# Mutating a minibinder against a pentatricopeptide repeat

A lone phenylalanine supplied the only aromatic side chain in the binding site on this target, a pentatricopeptide repeat from Cannabaceae. Around it lay a largely helical surface of aliphatic, polar and charged residues. All structures and binding outcomes described here were computed rather than measured.

Target sequence: MVSQNIYPNVITLNVLMDAFSEKGLMDKAQKLLDRMIELGGQPDQVTYTTLIKGYCLQGKVDRAKEILEEMVSNGVLPDLLSYNSLVEGYIKANRIDVALVLLKDMIQRGLVPDHVTRNMLTMILSKRA

Starting 63-residue minibinder: SRIERIFLRRIDRVEDPDIRRKLKRLFRRLYRRNGGSFDLGSSSPFAQAIRIILVAADILKED

The two are predicted to dock like this:
């Protein structure tokens, strides 16, 4: 029980990041993240994926891509959810070439596409046929 | 307690009622779980969680 929540600081950060994202306060969410890193906090995959999803919902897909890069540079490995969220954002923005590059990068990192990933790939390929 | 009241008053400056309520709920849960006392200079995860709440409140106050 305690072992599942031994990091209340990260859990608290993620709850607040989700709340900021839900309200569209993405610049303030970024500031909160930056302040927590400065103070020695250790954001996790949930933290960064929340930002990626929030920026994608605002149509700010290039900002979301920068968050993926920040995630990697801070030693946090992106997962399928991180990539699928970002790829979906680029497809909705009609930036298919970038979506395909991200899918290739995901596979090169050893991530195995799930049903969501495969559906997006099928949709992309049917559009280009 | 006086410490709890001071922190709750700082959170009350947040304009968004949904976020203000969430900050208060998070703070009260952490405060009670940690025995009603924090050393905010501590590196403990609980002290960091309280600092996160207070930093968030300050950020939401800024323009």
């Amino acid at each position: 029980m305690v072992s599942q929540n031994i990091y209340p600081n990260v859990i608290t950060l993620n709850v607040l990041m989700d709340a900021f994202s839900e309200k569209g306060l993405m610049d303030k969410a970024q500031k909160l993240l930056d302040r927590m890193i400065e103070l020695g906090g250790q954001p996790d995959q949930v933290t960064y994926t929340t930002l990626i999803k929030g920026y994608c919902l605002q149509g700010k897909v290039d900002r979301a891509k920068e968050i993926l890069e920040e995630m990697v540079s801070n030693g946090v490995l992106p997962d399928l959810l991180s990539y699928n969220s970002l790829v979906e954002g680029y497809i909705k923005a009609n930036r298919i070439d970038v979506a395909l590059v991200l899918l290739k990068d995901m596979i090169q990192r050893g991530l195995v596409p799930d049903h969501v990933t495969r559906n997006m790939l099928t949709m992309i390929l049917s559009k280009r046929a | 307690s006086r410490i709890e009241r001071i922190f709750l008053r700082r959170i009350d400056r947040v304009e968004d009622p949904d976020i203000r309520r969430k900050l208060k709920r998070l703070f009260r849960r952490l405060y009670r779980r940690n025995g009603g006392s924090f050393d905010l200079g501590s590196s403990s995860p609980f002290a960091q969680a309280i600092r996160i709440i207070l930093v968030a409140a300050d950020i939401l106050k800024e323009d």

The modelled binder engaged the target mainly through helices 2 and 3. Its I19 and L60 lay against the phenylalanine, target F20, while its D16 and D18 formed salt bridges with target K23. Each step was compared with the baseline, the best design up to that point.

## Step 1: F46M/Q48E/A56L/I59V

The F46M/Q48E/A56L/I59V mutations severely compromised predicted affinity. In helix 3, F46 had rested on target P8, Q48 had hydrogen-bonded to target N9, and A56 and I59 had both met target L32. Leucine may have crowded position 56, but the variant could not be docked reliably and no single cause could be assigned.

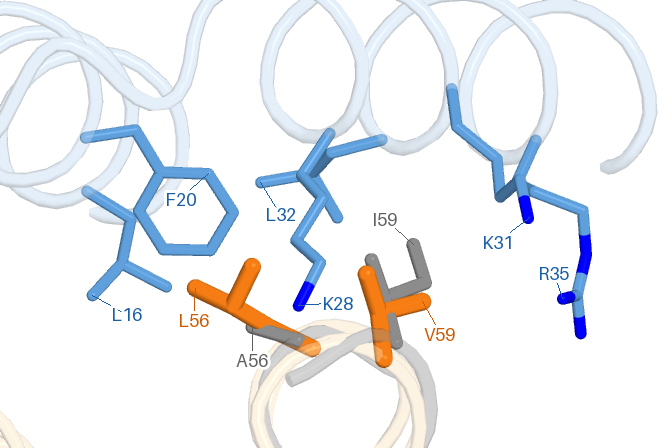
I59V and A56L, overlaid on the earlier pose, near target F20, K28 and L32, with old side chains gray, new ones orange and target residues blue. Each close-up shows one of several predicted models, with close polar atoms joined by dashes; only those that persist from model to model count as bonds in the text.

## Step 2: D16N/L26Y/Q48K/V55L

Once D16N/L26Y/Q48K/V55L was made, the binder was predicted to grip far more loosely. Asparagine removed the loop charge that had paired with target K23, and tyrosine added bulk where L26 had met target V15 and L16. The residues facing target N9 and L32 also changed. Without a dependable pose, these effects remained inseparable.

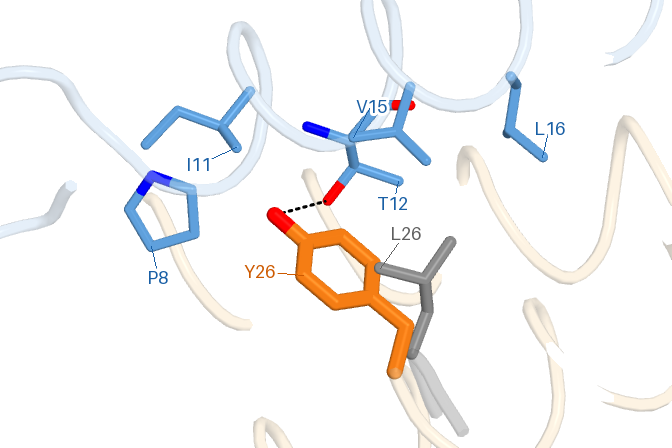
L26Y beside target T12, V15 and L16.

## Step 3: K22D/A49G

The K22D/A49G variant's computed affinity was much lower than the baseline's. K22, in helix 2, had lain along target V15 and A19, whereas aspartate made no lasting contact. Glycine gave up the methyl group that A49 had placed on target P8. Either loss could have mattered, and a new backbone hydrogen bond from binder I59 to target K28 did not compensate.

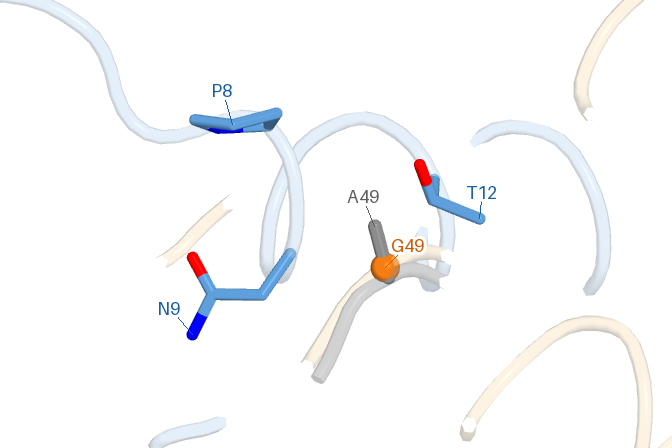
A49G beside target P8, N9 and T12.

## Step 4: P17A/I53V

P17A/I53V left the predicted interaction essentially alone. Neither proline nor alanine at binder position 17 engaged the target. In helix 3, I53 had pressed on target T12, while the shorter valine only grazed it and target L16, suggesting that close packing here was dispensable. The starting design remained the baseline.

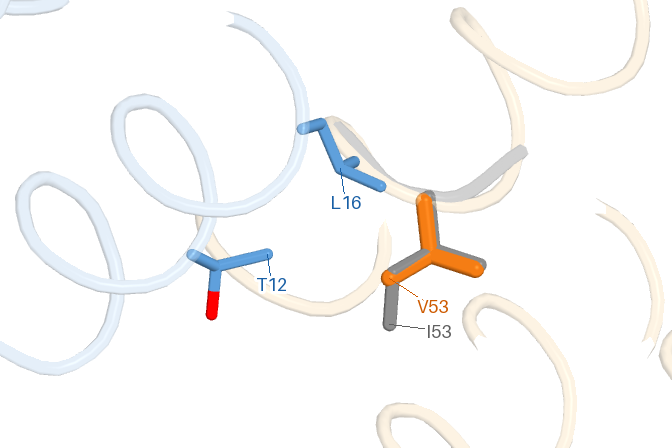
I53V beside target T12 and L16.

## Step 5: L30F/P45I

The L30F/P45I mutations compromised predicted affinity. Phenylalanine settled against target P8, which L30 had only brushed, and isoleucine kept the contact that P45 had made with that proline. Binder K22 lost target V15, but the contacts did not clearly explain the decline.

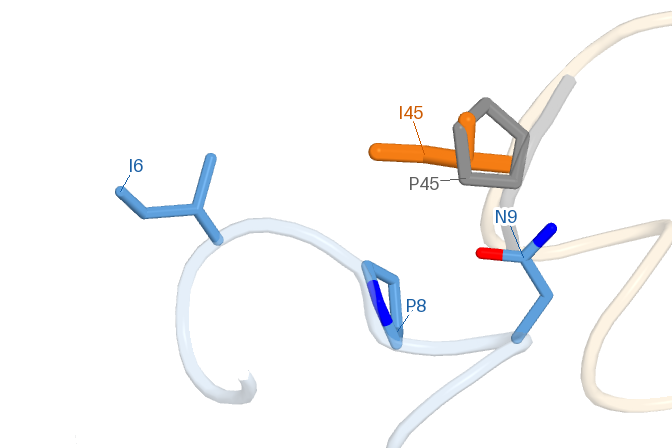
P45I beside target I6, P8 and N9.

## Step 6: I19K/I52Y

With I19K/I52Y, the modelled grip was far looser, and no trustworthy pose emerged. I19 had lain against target F20 and K23, and I52 among target N9, T12, L13 and M36. A positive charge beside a lysine and a large ring in a confined space were both plausible liabilities.

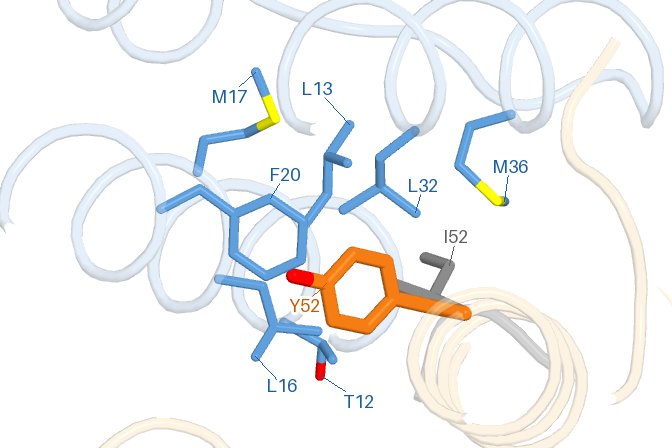
I52Y, overlaid on the earlier pose, among target T12, L13, L16 and M36.

## Step 7: F46V/L60A

Predicted affinity was higher for F46V/L60A. Both mutations shrank helix 3 side chains. Valine only skimmed target P8, where F46 had packed, while alanine retained the contact with target F20 and added a backbone hydrogen bond to target K28. Less bulk may have let the helix seat better, although neither mutation was tested alone. Both entered the baseline.

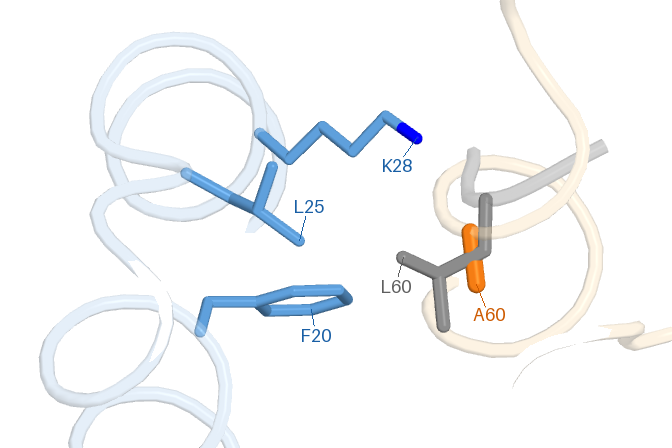
L60A beside target F20, L25 and K28.

## Step 8: R9A/I19L

R9A/I19L made little difference to the computed interaction. Binder position 9, in helix 1, stayed clear of the target. Leucine preserved the contacts of I19 with target F20 and K23 and also reached target A19, so either aliphatic shape seemed acceptable. The baseline was kept.

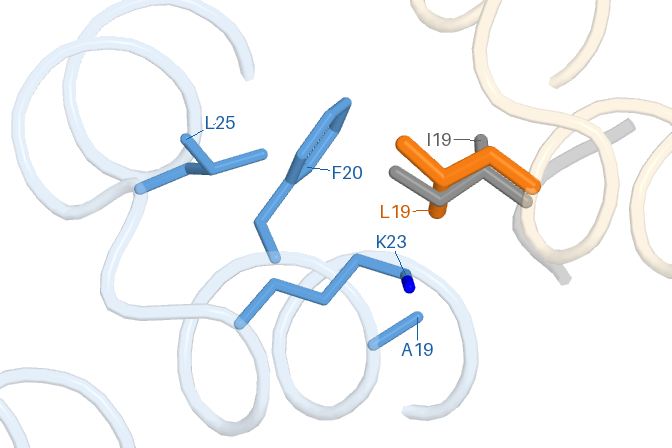
I19L beside target A19, F20 and K23.

## Step 9: I19K/R33K

The I19K/R33K mutations sharply reduced predicted affinity and left the pose unresolved. R33K was a conservative exchange at a residue that had only glanced off target Q4 and N5. The likelier cause, shared with step 6, was lysine at binder position 19, which replaced a hydrophobic partner for target F20 with a charge that target K23 could repel.

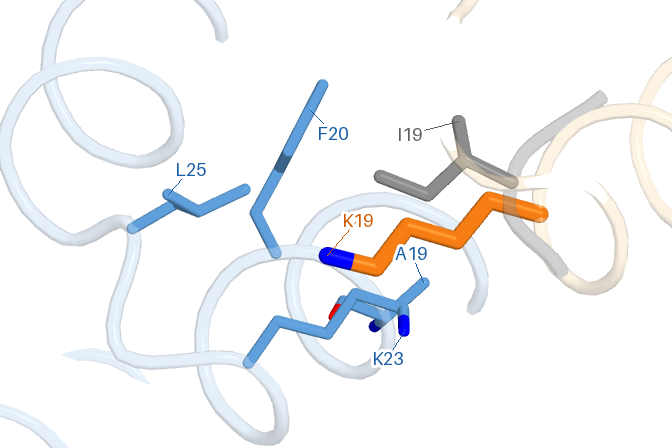
I19K, overlaid on the earlier pose, near target A19, F20 and K23.

## Step 10: K22S/I53V

Carrying K22S/I53V, the binder was expected to hold about as tightly as the baseline, which was retained. By now K22 only brushed target A19 and E22, so serine, which made no persistent contact, had little to lose. Valine at position 53 again sat lightly on target T12 and L16.

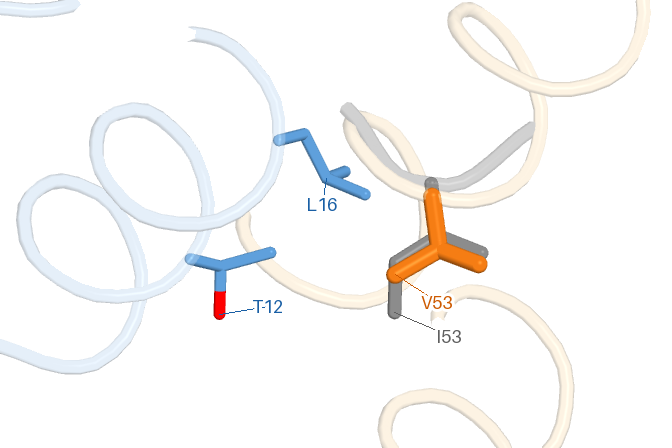
I53V near target T12 and L16.

## Step 11: R51L/I52T/I59K/A60M

The computed affinity of R51L/I52T/I59K/A60M was far lower, with no reliable pose. R51 had made no regular contact, but threonine brought polarity to the hydrophobic contacts of I52, lysine added positive charge near target K28 and K31, and methionine restored bulk beside target F20. Any of these might have contributed.

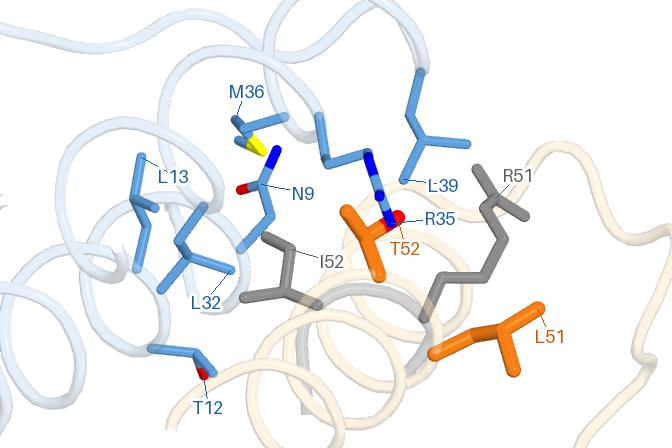
I52T and R51L, overlaid on the earlier pose, near target L13, M36 and L39.

## Step 12: Q48T/A60Q

Q48T/A60Q greatly weakened the predicted interaction. Threonine still touched target N9 but lacked the hydrogen bond made by Q48. Glutamine at position 60 only grazed target F20, and the backbones of binder residues 60 and 62 no longer bonded to target K28. Losses at both ends of helix 3 apparently outweighed new packing of binder V55 on target L32 and M36.

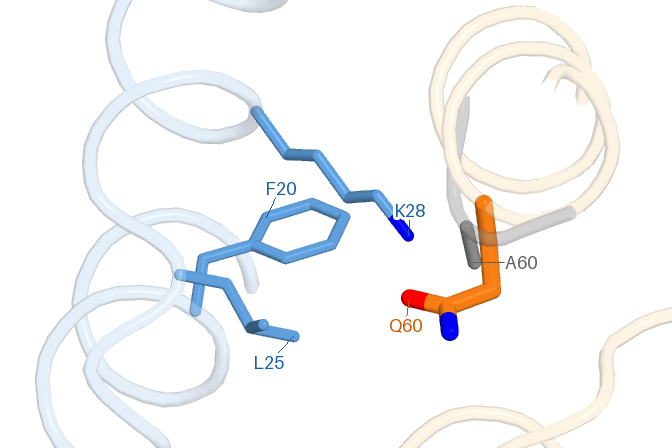
A60Q beside target F20, L25 and K28.

## Step 13: P45T/V46I/I59D/E62Y

The P45T/V46I/I59D/E62Y mutations lowered predicted affinity. Threonine kept target P8 and reached target N9, while position 46 stayed marginal. Aspartate at 59 formed a salt bridge with target K31 but lost target L32, and tyrosine at 62 abandoned the bonds of E62 to target K28 and K31. Relocating the salt bridge may not have repaid the lost hydrophobic packing.

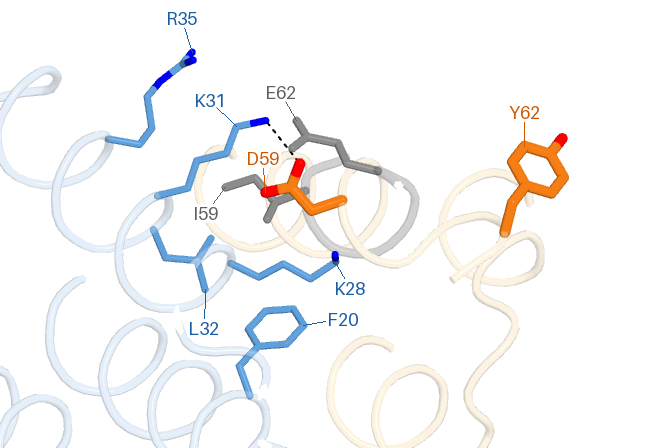
I59D and E62Y near target K28, K31 and L32.

## Step 14: I19L/L23M/V55Y/D63N

Once I19L/L23M/V55Y/D63N was made, the binder was predicted to grip more tightly. Leucine again added target A19, methionine kept the contact of L23 with target L16, and the terminal residue remained free. Tyrosine spread across target K31, L32 and R35, where V55 had met only the arginine. Binder Q48 gained a hydrogen bond to the backbone of target L39, while binder I52 left target N9 and L13. The credit could not be divided, and all four mutations were carried forward.

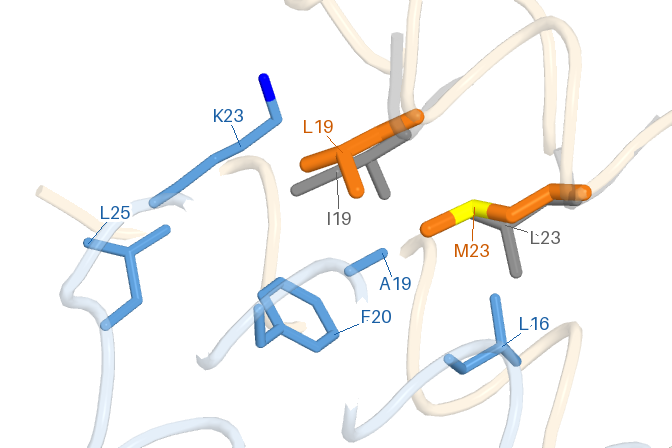
I19L and L23M beside target L16, A19, F20 and K23.

## Step 15: K22L/Y55T

Modelled affinity was about the same for K22L/Y55T. Leucine packed against target V15 and L16, improving on the faint contacts of K22. Threonine kept target L32 and R35 but lost target K31, and binder Q48 let go of target L39. Either the mutations offset each other or the tyrosine was dispensable. The baseline stood.

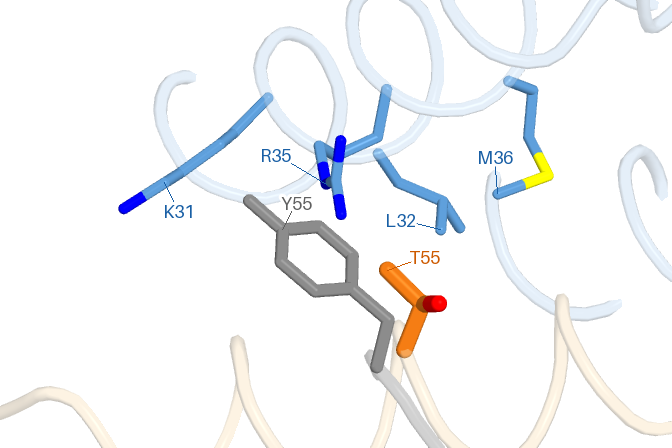
Y55T beside target K31, L32 and R35.

## Step 16: A49G/R51M

A49G/R51M had little effect on the predicted interaction and was not adopted. Glycine largely relinquished the packing of A49 on target P8, N9 and T12, while methionine replaced arginine against target L39. This tolerance of glycine pointed to K22D as the problem in step 3, perhaps through repulsion by target E22, though the baselines differed.

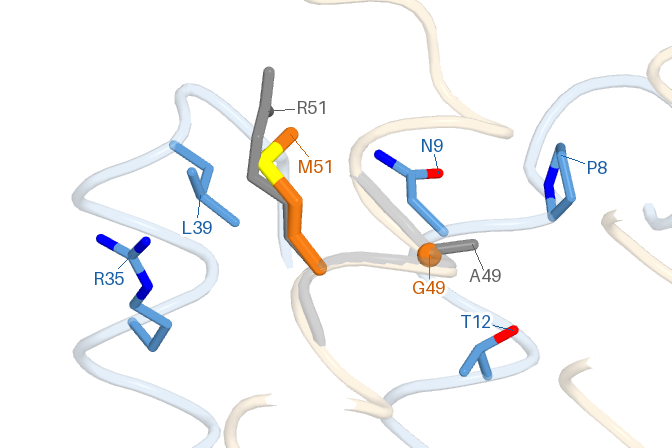
A49G and R51M near target P8, N9, T12 and L39.

## Step 17: R51F/Y55L

The R51F/Y55L mutations severely compromised computed affinity. Phenylalanine still met target L39, leucine kept target L32 and R35 but not K31, and binder Q48 lost target L39. Similar losses had been tolerated in step 15, so the contacts did not explain the large drop. A rigid ring at 51 or the shape of leucine at 55 may have fitted poorly.

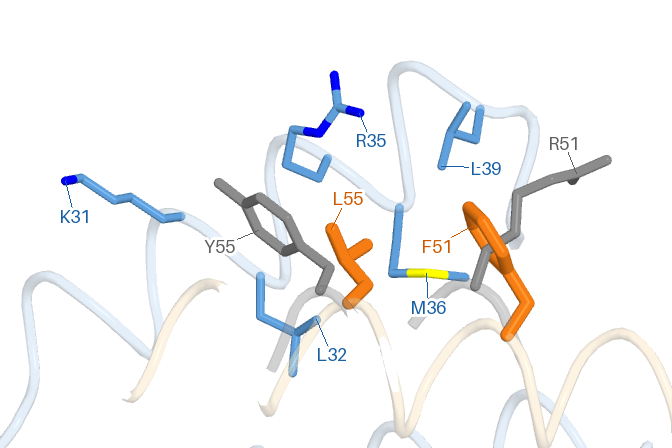
Y55L and R51F near target K31, L32, R35 and L39.

## Step 18: I53V/Y55T

With I53V/Y55T, the predicted grip roughly matched that of the baseline, which stayed in place. Valine loosened the contact with target T12, and threonine again held target L32 and R35 without K31, while binder M23 reached target F20. Tolerance of threonine without K22L suggested that the tyrosine ring was not essential.

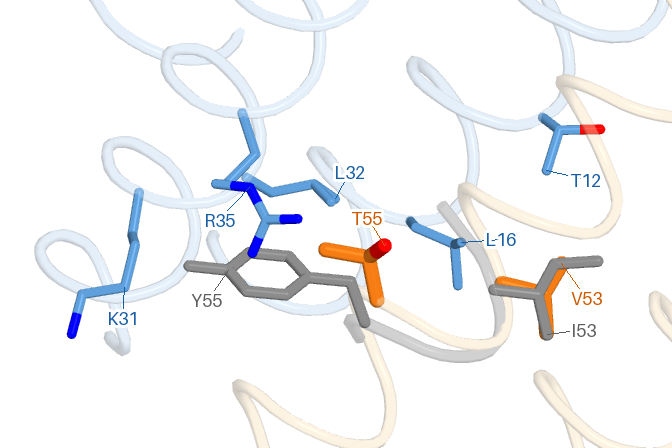
Y55T and I53V near target T12, L16, L32 and R35.

## Step 19: K22L/F38Y

The K22L/F38Y variant's expected affinity was about the same, and it was not adopted. Leucine exchanged the faint contacts of K22 for packing on target V15, and binder M23 gained target F20, without evident benefit. Neither ring at loop position 38 engaged the target.

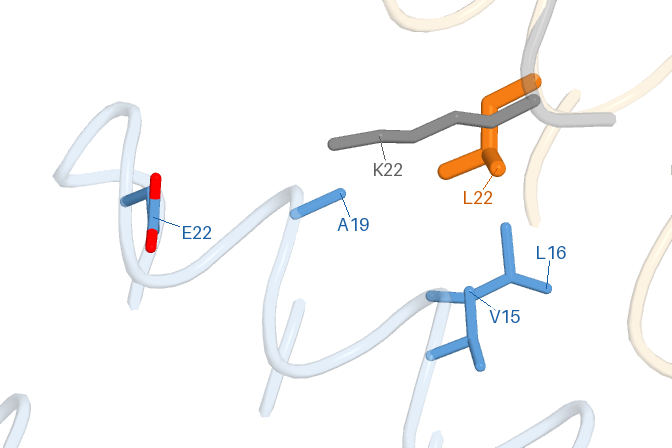
K22L beside target V15, L16, A19 and E22.

## The final design and the target's preferences

The best design came from step 14 and carried I19L/L23M/F46V/V55Y/L60A/D63N. Its interface was modelled with confidence, and its predicted binding was far better than that of the starting design.

Final sequence: SRIERIFLRRIDRVEDPDLRRKMKRLFRRLYRRNGGSFDLGSSSPVAQAIRIILYAADIAKEN

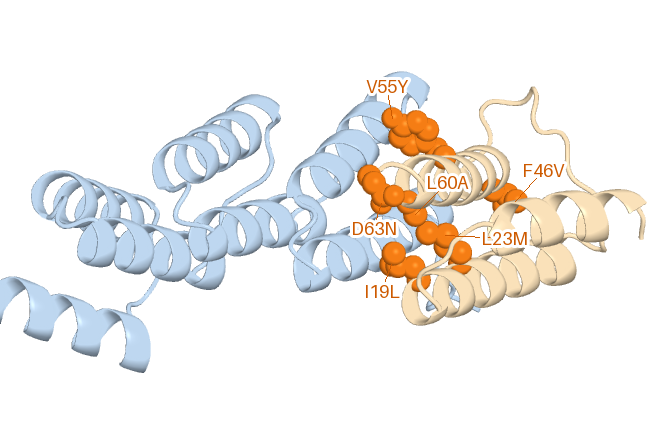
The final complex, with the target pale blue, the binder pale orange and side chains that differ from the start as orange spheres.

The predictions favored an aliphatic core on the binder: leucine or isoleucine at 19 against target F20, leucine or methionine at 23 and leucine at 26 against target L16, isoleucine at 52 against target M36, and isoleucine at 59 against target L32. Small residues appeared to suit 56 and 60, beside target F20, and valine served at 46. Around this core, the best design kept D16 and D18 opposite target K23, E62 opposite target K31, and Q48 hydrogen-bonded to target N9 and L39. Binder positions 49 and 53 tolerated smaller residues, 22 accepted serine or leucine, and 55 accepted tyrosine or threonine.

The predictions most clearly disfavored lysine at binder position 19. They also argued against aspartate at 22, phenylalanine at 51, leucine at 55, charge at 59, long side chains at 60, and replacing Q48 or I52, although each of these was tested only alongside other mutations.